A glycine at the end of a helix, with no side chain to shield its backbone, was the most distinctive residue of this site on an AlpA family phage regulatory protein. It opened a short loop that lay beside a second helix bearing both hydrophobic and charged side chains. The binder was a nanobody, numbered here sequentially along its chain rather than by an antibody scheme. Every structure and every outcome described here was computed, not measured.

Target sequence: MGHIGPAERRAQAANIAELERLATQIAELRDRAAEEQQRLLRLPEVLRIVGLSRSEWYRQISLGRAPRPVPLGEKVRAWVQSEIQVFIKARIAERDARPNQ

Starting nanobody: DVQLVESGGGLVQPGGSLRLSCAASGRTFVIRIMGWFRQAPGKEREFVVAISLDGKTKDAVSLEGRFTISRDNAKNTVYLQINSLRPEDTAVYYCASSPLQFFLDDLTESDFDYWGQGTLVTVSS

The two are predicted to dock like this:
């Protein structure tokens, strides 16, 4: 066990405390990101984000190119925000995969 | 134009494991649903498992979770991990690609428009 004096023990404790603060901050950021990815969005906000009309959005869903809604009740629908972000990334990936674009 | 080439088939003992690979060439498949089907001798080709563009998966309930799909979009490659192999898993395994991107429910052969040539998995009895 080496010869660690009081000052060195305090420095090690401070380093450990700093690592614990950073780990806590990382955990909080991960929790917040996970909550945002599971956030449910109603149709008006979805349309604003994706930039489509209602009819075109539902056409994309019928073609299997957009996520289906989560039913919240008999007539209430919402979409998972992370899946809306995947939709956007997929449209960008389609553009980037086409050689004549 | 997408070409799919399976590999990794062979002879394995019951209880063993095997990983199949499916390499895509040509246009990217990164946004397509990718899936695995299999056809045992004398049987119709059946759905095994599929993966969506966001990494969600759906497997055939009868396979009891023994089949796991994954994808590596940087390598344009899809994998099938088969665990706890049984003699009835003996089949030709096919990789397939669908124009669908999000729908994993009730997938059938007609939902897939590109197919590999298949790789044989034989489980000794």
């Amino acid at each position: 066990m080496g010869h660690i004096g009081p000052a060195e023990r305090r420095a090690q404790a401070a380093n450990i405390a700093e690592l614990e603060r950073l780990a806590t901050q990382i955990a909080e950021l991960r929790d917040r990101a996970a909550e945002e990815q599971q956030r449910l969005l109603r149709l008006p906000e979805v349309l604003r984000i994706v930039g489509l009309s209602r009819s075109e959005w539902y056409r994309q869903i019928s073609l299997g190119r957009a996520p289906r809604p989560v039913p919240l009740g008999e007539k209430v629908r919402a979409w998972v925000q992370s899946e809306i972000q995947v939709f956007i990334k997929a449209r960008i990936a389609e553009r980037d995969a086409r050689p004549n674009q | 134009d997408v070409q799919l080439v399976e590999s990794g088939g062979g002879l394995v003992q019951p209880g063993g494991s095997l990983r199949l690979s499916c390499a895509a060439s040509g246009r990217t498949f990164v946004i397509r649903i990718m899936g695995w089907f299999r056809q045992a001798p004398g049987k119709e080709r059946e759905f095994v498992v599929a993966i969506s563009l966001d990494g969600k998966t759906k497997d055939a309930v009868s396979l009891e979770g023994r089949f796991t799909i994954s994808r590596d979009n940087a390598k344009n490659t899809v994998y099938l991990q088969i665990n706890s192999l049984r003699p009835e898993d003996t089949a030709v395994y096919y990789c397939a690609s669908s124009p669908l991107q999000f729908f994993l429910d009730d997938l059938t052969e007609s939902d897939f428009d590109y197919w590999g040539q298949g790789t044989l998995v034989t489980v000794s009895s």

In the starting model, the binder's CDR3 residues Gln101 and Phe102 made backbone hydrogen bonds with that glycine, the target's Gly64. Ile31 of CDR1 and Leu53 of CDR2 lay against the target helix, and Lys56 of CDR2 formed a salt bridge with the target's Glu83. Each trial was compared with the template, the best design up to that point.

In trial 1, F102W/F103L was predicted to be detrimental to binding. Phe102 had nestled among the target's Arg65, Ala66, Pro67, Val86 and Phe87, and Phe103 against its Ile61, Gly64 and Arg68. The variant could not be placed reliably. Tryptophan may have been too bulky, though neither swap was isolated.

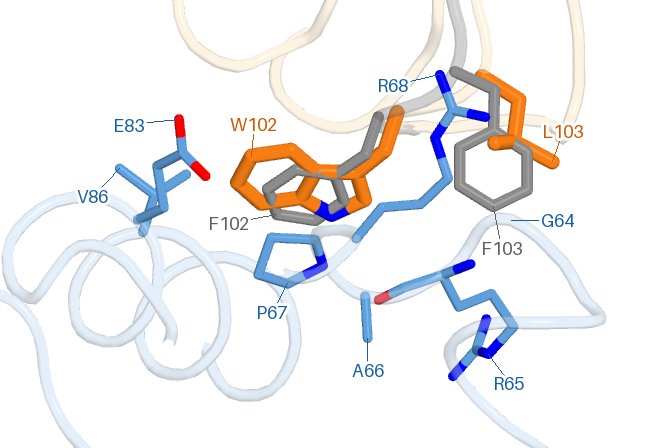
F102W/F103L near the target's Gly64 to Arg68 and Val86, with old side chains gray, new ones orange and target residues blue. These views use one predicted model apiece and draw its polar contacts as dashes; only those that persist from model to model count as bonds in the text.

The predicted effect of L100F/F102D, in trial 2, was weaker binding. Leu100 had only grazed the target's Leu63 and Gly64, and the variant found no dependable position. Putting a carboxylate where the Phe102 ring had been was plausibly the greater cost.

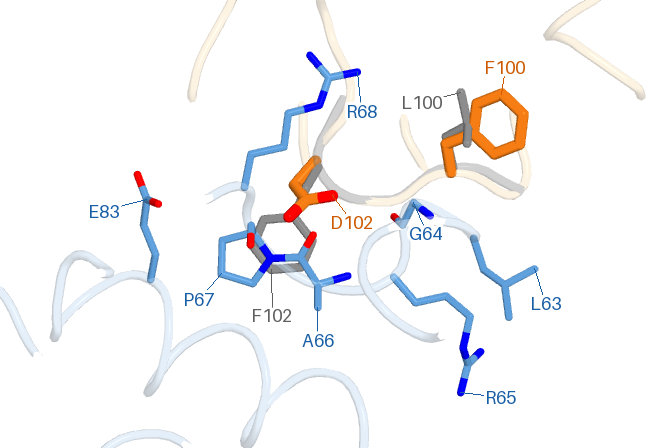
L100F/F102D laid onto the earlier pose, with the target's Leu63 to Arg68 and Glu83.

Once R27Y was introduced in trial 3, the modelled interaction persisted essentially unaltered. Arg27, in CDR1, had brushed the target's Ala97 and Pro99, while tyrosine made no lasting contact, so this fringe seemed dispensable.

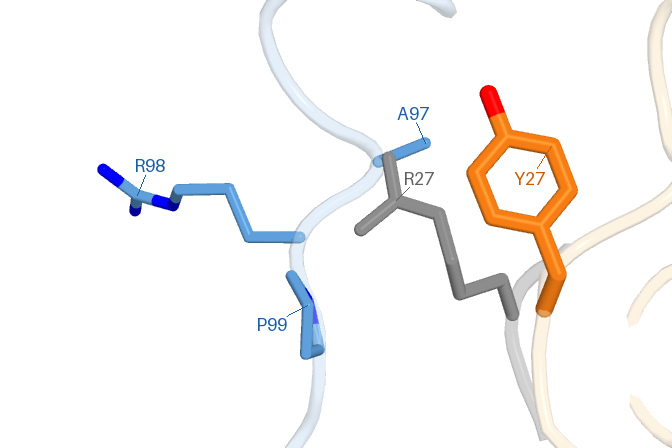
R27Y with the target's Ala97, Arg98 and Pro99.

With T28A, in trial 4, engagement was expected to be preserved. Threonine and alanine both skimmed the target's Ala97, suggesting that the hydroxyl added little. The template was unchanged.

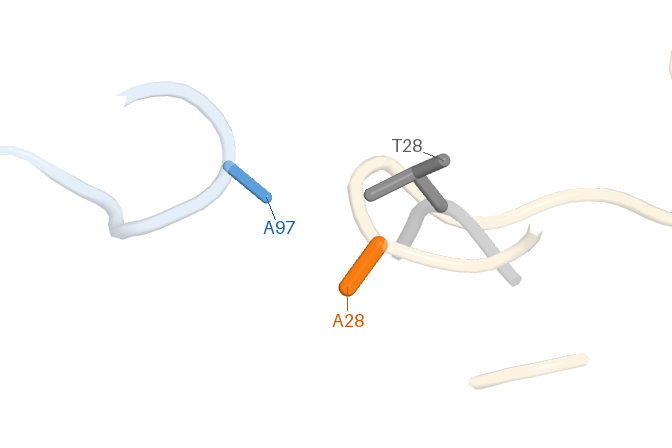
T28A with the target's Ala97.

In trial 5, L53D was predicted to be detrimental. Leu53 had rested on the target's Val86, and with aspartate the docking became uncertain. A charge probably made a poor partner for valine, especially with the target's acidic Glu83 nearby.

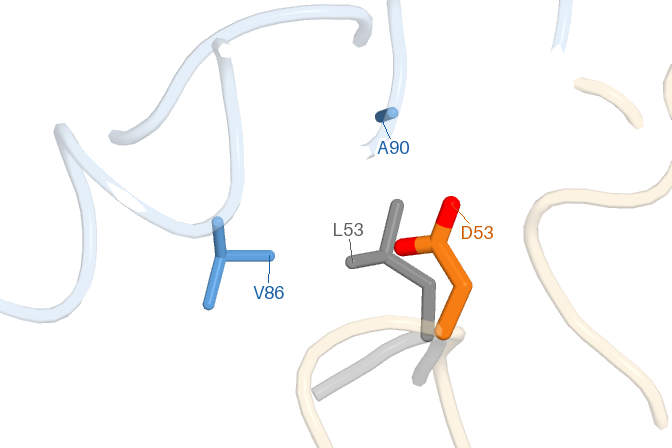
L53D laid onto the earlier pose, with the target's Val86 and Ala90.

The expected effect of P99E/T108S, in trial 6, was weaker binding. Neither CDR3 residue had consistently touched the target, yet the variant lacked a trustworthy pose. Contacts did not explain this, although the binder's proline may have helped to shape the loop.

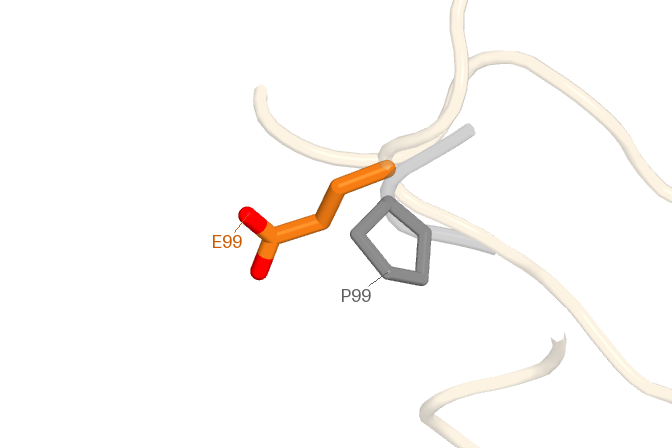
P99E, with no target residue close enough to be drawn.

Once F103S was introduced in trial 7, the predicted interaction stayed about the same. Serine gave up the ring's contacts with the target's Ile61 and Arg68 and only grazed Gly64. Meanwhile the binder's Ile31 reached the target's Ala93, and Leu53 reached Ala90, perhaps in compensation. The swap was not kept.

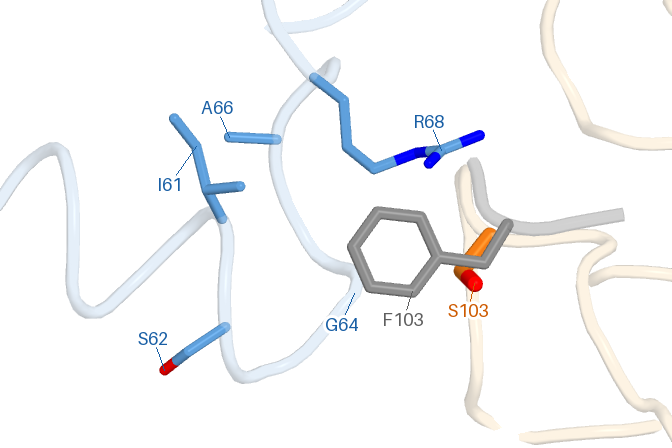
F103S with the target's Ile61, Ser62, Gly64, Ala66 and Arg68.

With D106E, in trial 8, engagement was predicted to be greatly enhanced. Neither aspartate nor glutamate held a contact with the target, but the binder's Leu104 now lay against the target's Gly64. The longer side chain may have resettled CDR3, although the contacts hardly explained so large a gain. This variant became the template.

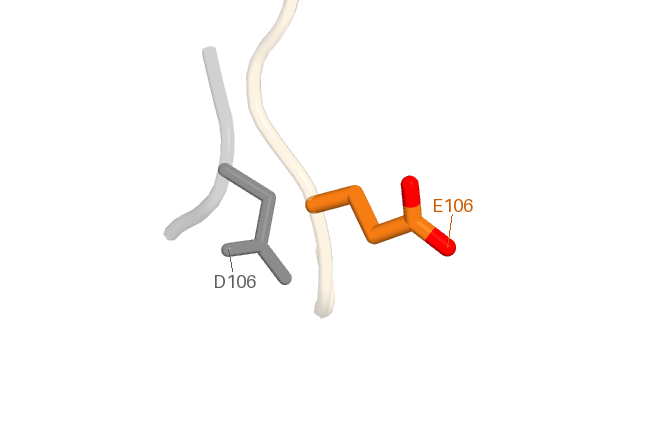
D106E, with no target residue close enough to be drawn.

In trial 9, F102V was predicted to be highly detrimental. The phenylalanine had spanned the target's loop and its Val86 and Phe87, whereas the valine variant could not be docked with confidence. Valine is also hydrophobic, so size and shape seemed to matter here.

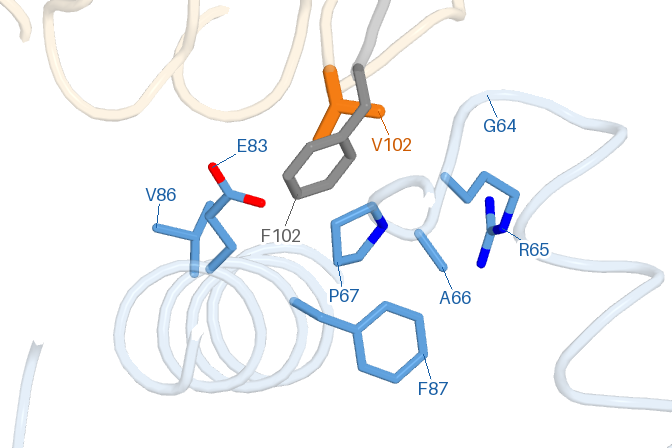
F102V with the target's Gly64 to Pro67, Val86 and Phe87.

The computed effect of I31R/F103D, in trial 10, was much weaker binding, and no reliable complex emerged. Ile31 had leaned on the target's Ala90 and Glu94, a spot arginine may have crowded. Phe103 by now only brushed the target's Arg68. Either new charge could have been responsible.

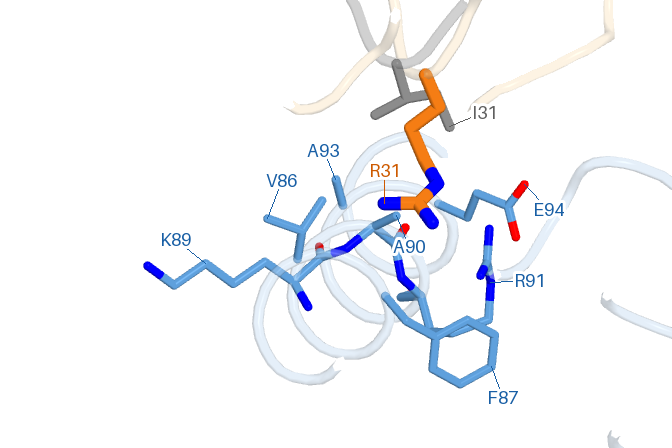
I31R laid onto the earlier pose, with target residues including Ala90, Arg91 and Glu94.

Once I31V/L104R was introduced in trial 11, the modelled interaction strengthened. Valine kept isoleucine's contacts with the target's Ala90 and Glu94. Leu104 had touched the target's Gly64 and made a backbone hydrogen bond to Arg68; arginine instead bonded to the backbone of Ser62, at a helix end where exposed carbonyls generally welcome a positive donor. An unfavorable approach between the binder's Asp54 and the target's Glu83 also disappeared. The credit could not be divided, and both swaps entered the template.

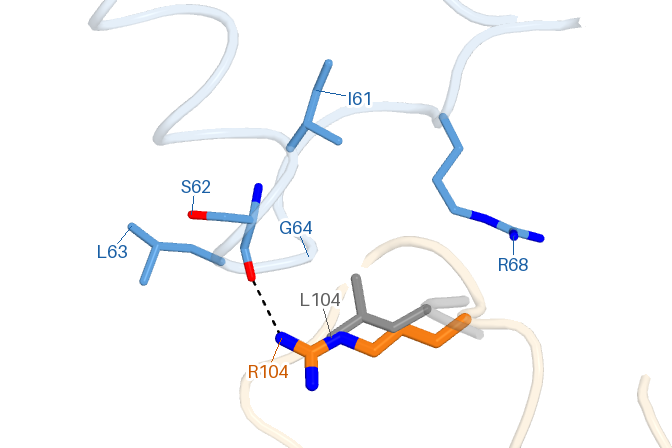
L104R with the target's Ile61 to Gly64 and Arg68.

With D54S, in trial 12, engagement was expected to be impaired. Serine touched the target's Val86 just as aspartate had. The binder's Arg27 even gained contact with the target's Pro99, and Arg104 a backbone hydrogen bond to Arg68. The contacts left the loss unexplained.

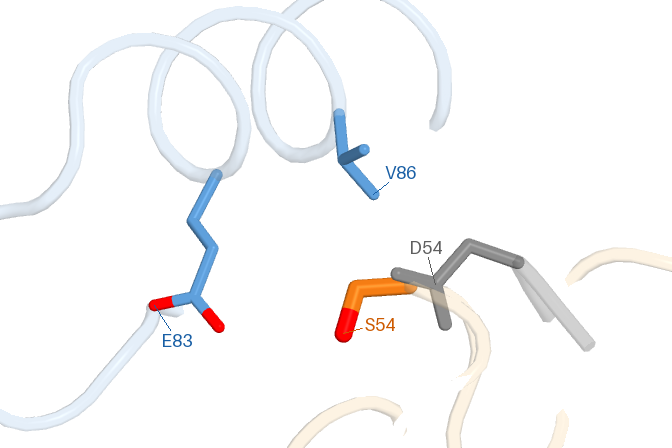
D54S with the target's Glu83 and Val86.

In trial 13, F102Y/D105N was predicted to be highly detrimental. Tyrosine retained most of phenylalanine's contacts but traded packing against the target's Phe87 for a hydrogen bond to its backbone. Asp105 had formed a salt bridge with the target's Arg68, which neutral asparagine merely grazed. The lost charge pair was a plausible cause, but the added hydroxyl could have contributed.

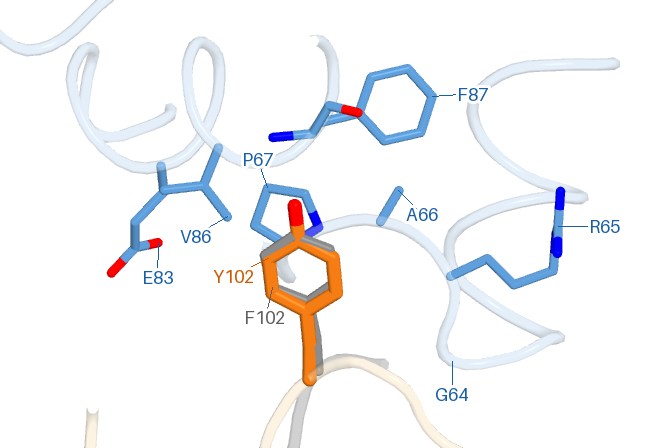
F102Y with the target's Gly64 to Pro67, Val86 and Phe87.

Repeated on the newer template in trial 14, F102V had the predicted effect of weaker binding. This time valine kept the backbone hydrogen bond to the target's Gly64 and touched Gly64 and Ala66, but lost Arg65, Pro67, Val86 and Phe87. The backbone bond apparently could not make up for the missing ring.

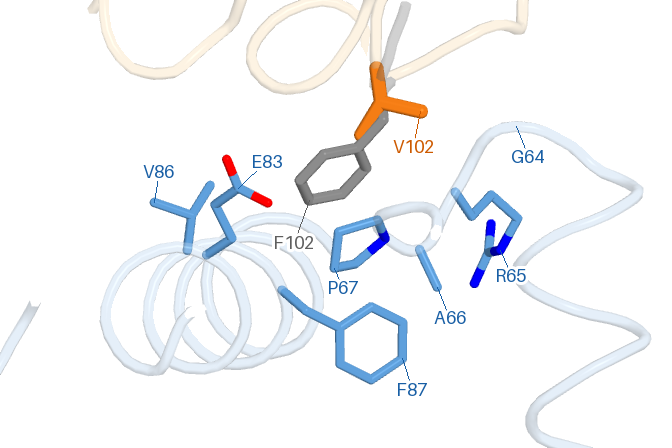
F102V on the newer template, with the target's Gly64 to Pro67, Val86 and Phe87.

Once Q101P was introduced in trial 15, the predicted interaction weakened sharply. Gln101 had hydrogen-bonded to the target's Gly64 backbone and to Arg91 and Glu94. Proline, lacking both a backbone NH and a polar side chain, only rested against Arg65 and Ala90. The binder's Val31 also lost the target's Glu94, and Asp54 again approached Glu83.

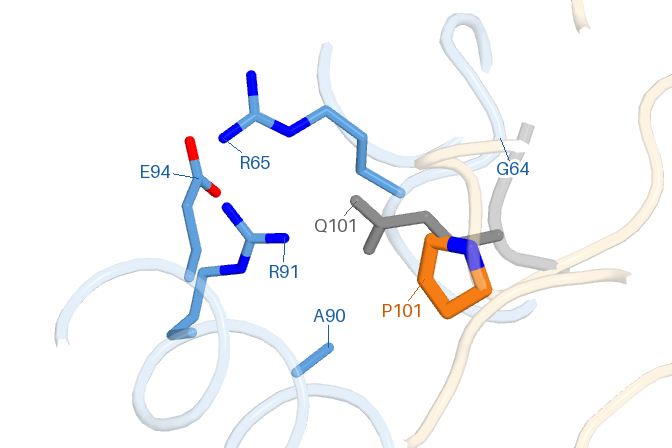
Q101P with the target's Gly64, Arg65, Ala90, Arg91 and Glu94.

With V30T/F103D, in trial 16, engagement was expected to be severely impaired. Val30 and Phe103 had only skimmed the target's Ala93 and Arg68, respectively, yet the variant had no convincing placement. F103D had now appeared in two large predicted losses, which cast suspicion on it without isolating it.

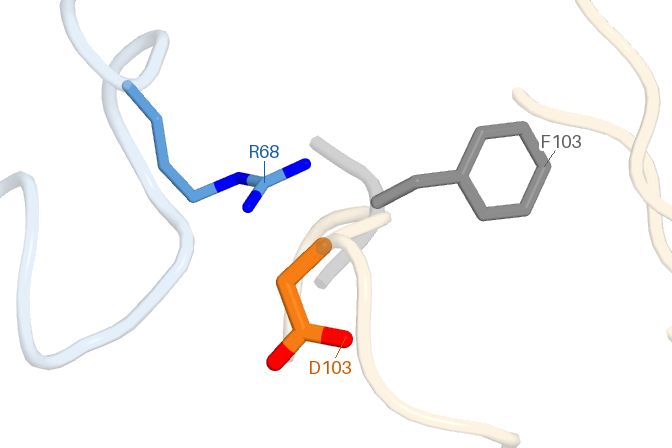
F103D laid onto the earlier pose, with the target's Arg68.

In trial 17, F103N/R104K was predicted to be highly detrimental, and the pose became unreliable. Lysine kept the charge but may have failed to reproduce arginine's bond to the target's Ser62 backbone. Asparagine, replacing a ring that grazed the target's Arg68, could also have been at fault.

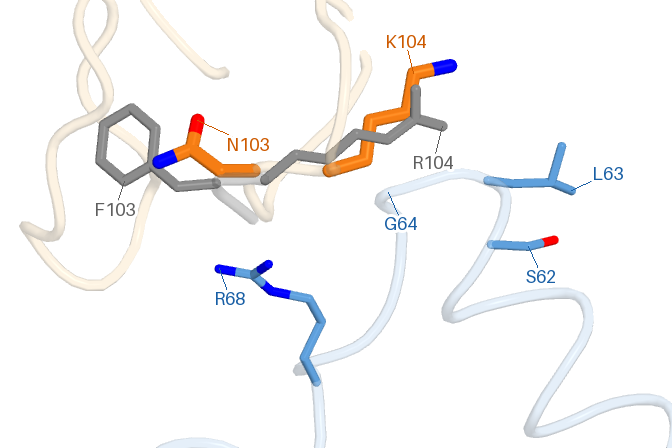
F103N/R104K with the target's Ser62, Leu63, Gly64 and Arg68.

The expected effect of F103I, in trial 18, was weaker binding. Isoleucine lost even the light touch on the target's Arg68, which seemed too little to explain the result. Since serine had been tolerated in the starting design, the branched side chain or the changed template may have mattered.

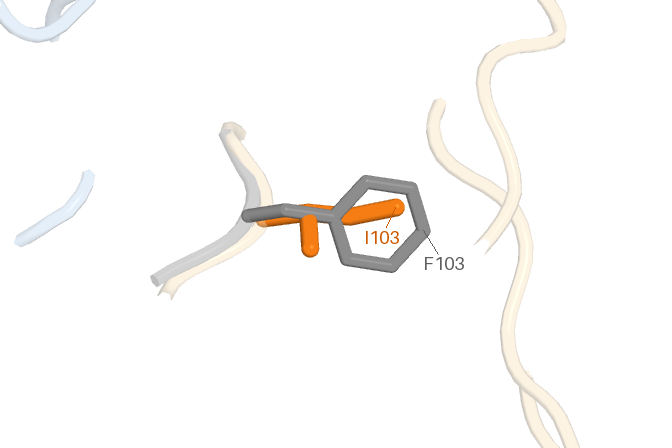
F103I, with no target residue close enough to be drawn.

Once Q101F was introduced in trial 19, the modelled interaction weakened. Phenylalanine kept the backbone bond to the target's Gly64 and lay against Arg65, Ala90 and Arg91, but lost the hydrogen bonds to Arg91 and Glu94. The binder's Val31 shifted from Glu94 to Ala93, and its Pro99 gained a backbone bond to the target's Arg65. These gains apparently did not replace glutamine's polar contacts.

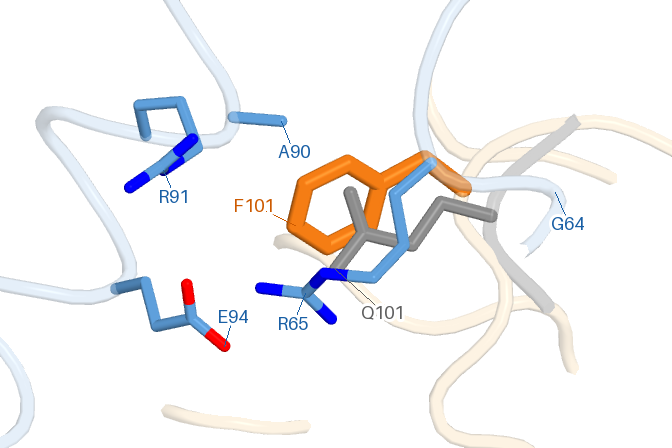
Q101F with the target's Gly64, Arg65, Ala90, Arg91 and Glu94.

The best design was therefore the template from trial 11, carrying I31V/L104R/D106E. It was predicted to bind far better than the start, with moderate confidence in the modelled interface.

Final nanobody: DVQLVESGGGLVQPGGSLRLSCAASGRTFVVRIMGWFRQAPGKEREFVVAISLDGKTKDAVSLEGRFTISRDNAKNTVYLQINSLRPEDTAVYYCASSPLQFFRDELTESDFDYWGQGTLVTVSS

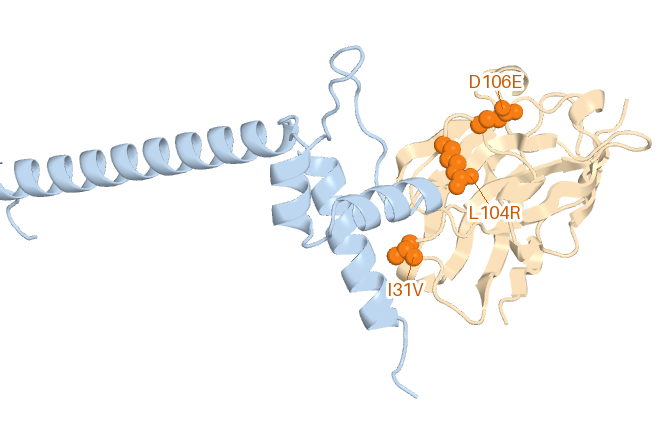
The final complex, with the target pale blue, the binder pale orange and the side chains changed by I31V/L104R/D106E as orange spheres.

For this target, the predictions favored a CDR3 whose backbone paired with the target's Gly64. Glutamine at binder position 101 reached the target's Arg91 and Glu94, and phenylalanine at 102 filled the space between the target's loop and its Val86 and Phe87. Hydrophobic side chains at binder positions 31 and 53 covered the target's Ala90 and Val86. Around this core, the favored design set Lys56 against the target's Glu83, Arg104 against the Ser62 backbone and Asp105 against Arg68, although none of these was tested alone. Glutamate at 106 and aspartate at 54 were preferred for reasons the contacts did not reveal, while positions 27 and 28 tolerated the swaps tried. The predictions argued against shrinking the ring at 102, replacing glutamine at 101 with proline or phenylalanine, and placing aspartate at 53 or isoleucine at 103. Less certainly, they also disfavored aspartate at 103 and the loss of the charge at 105.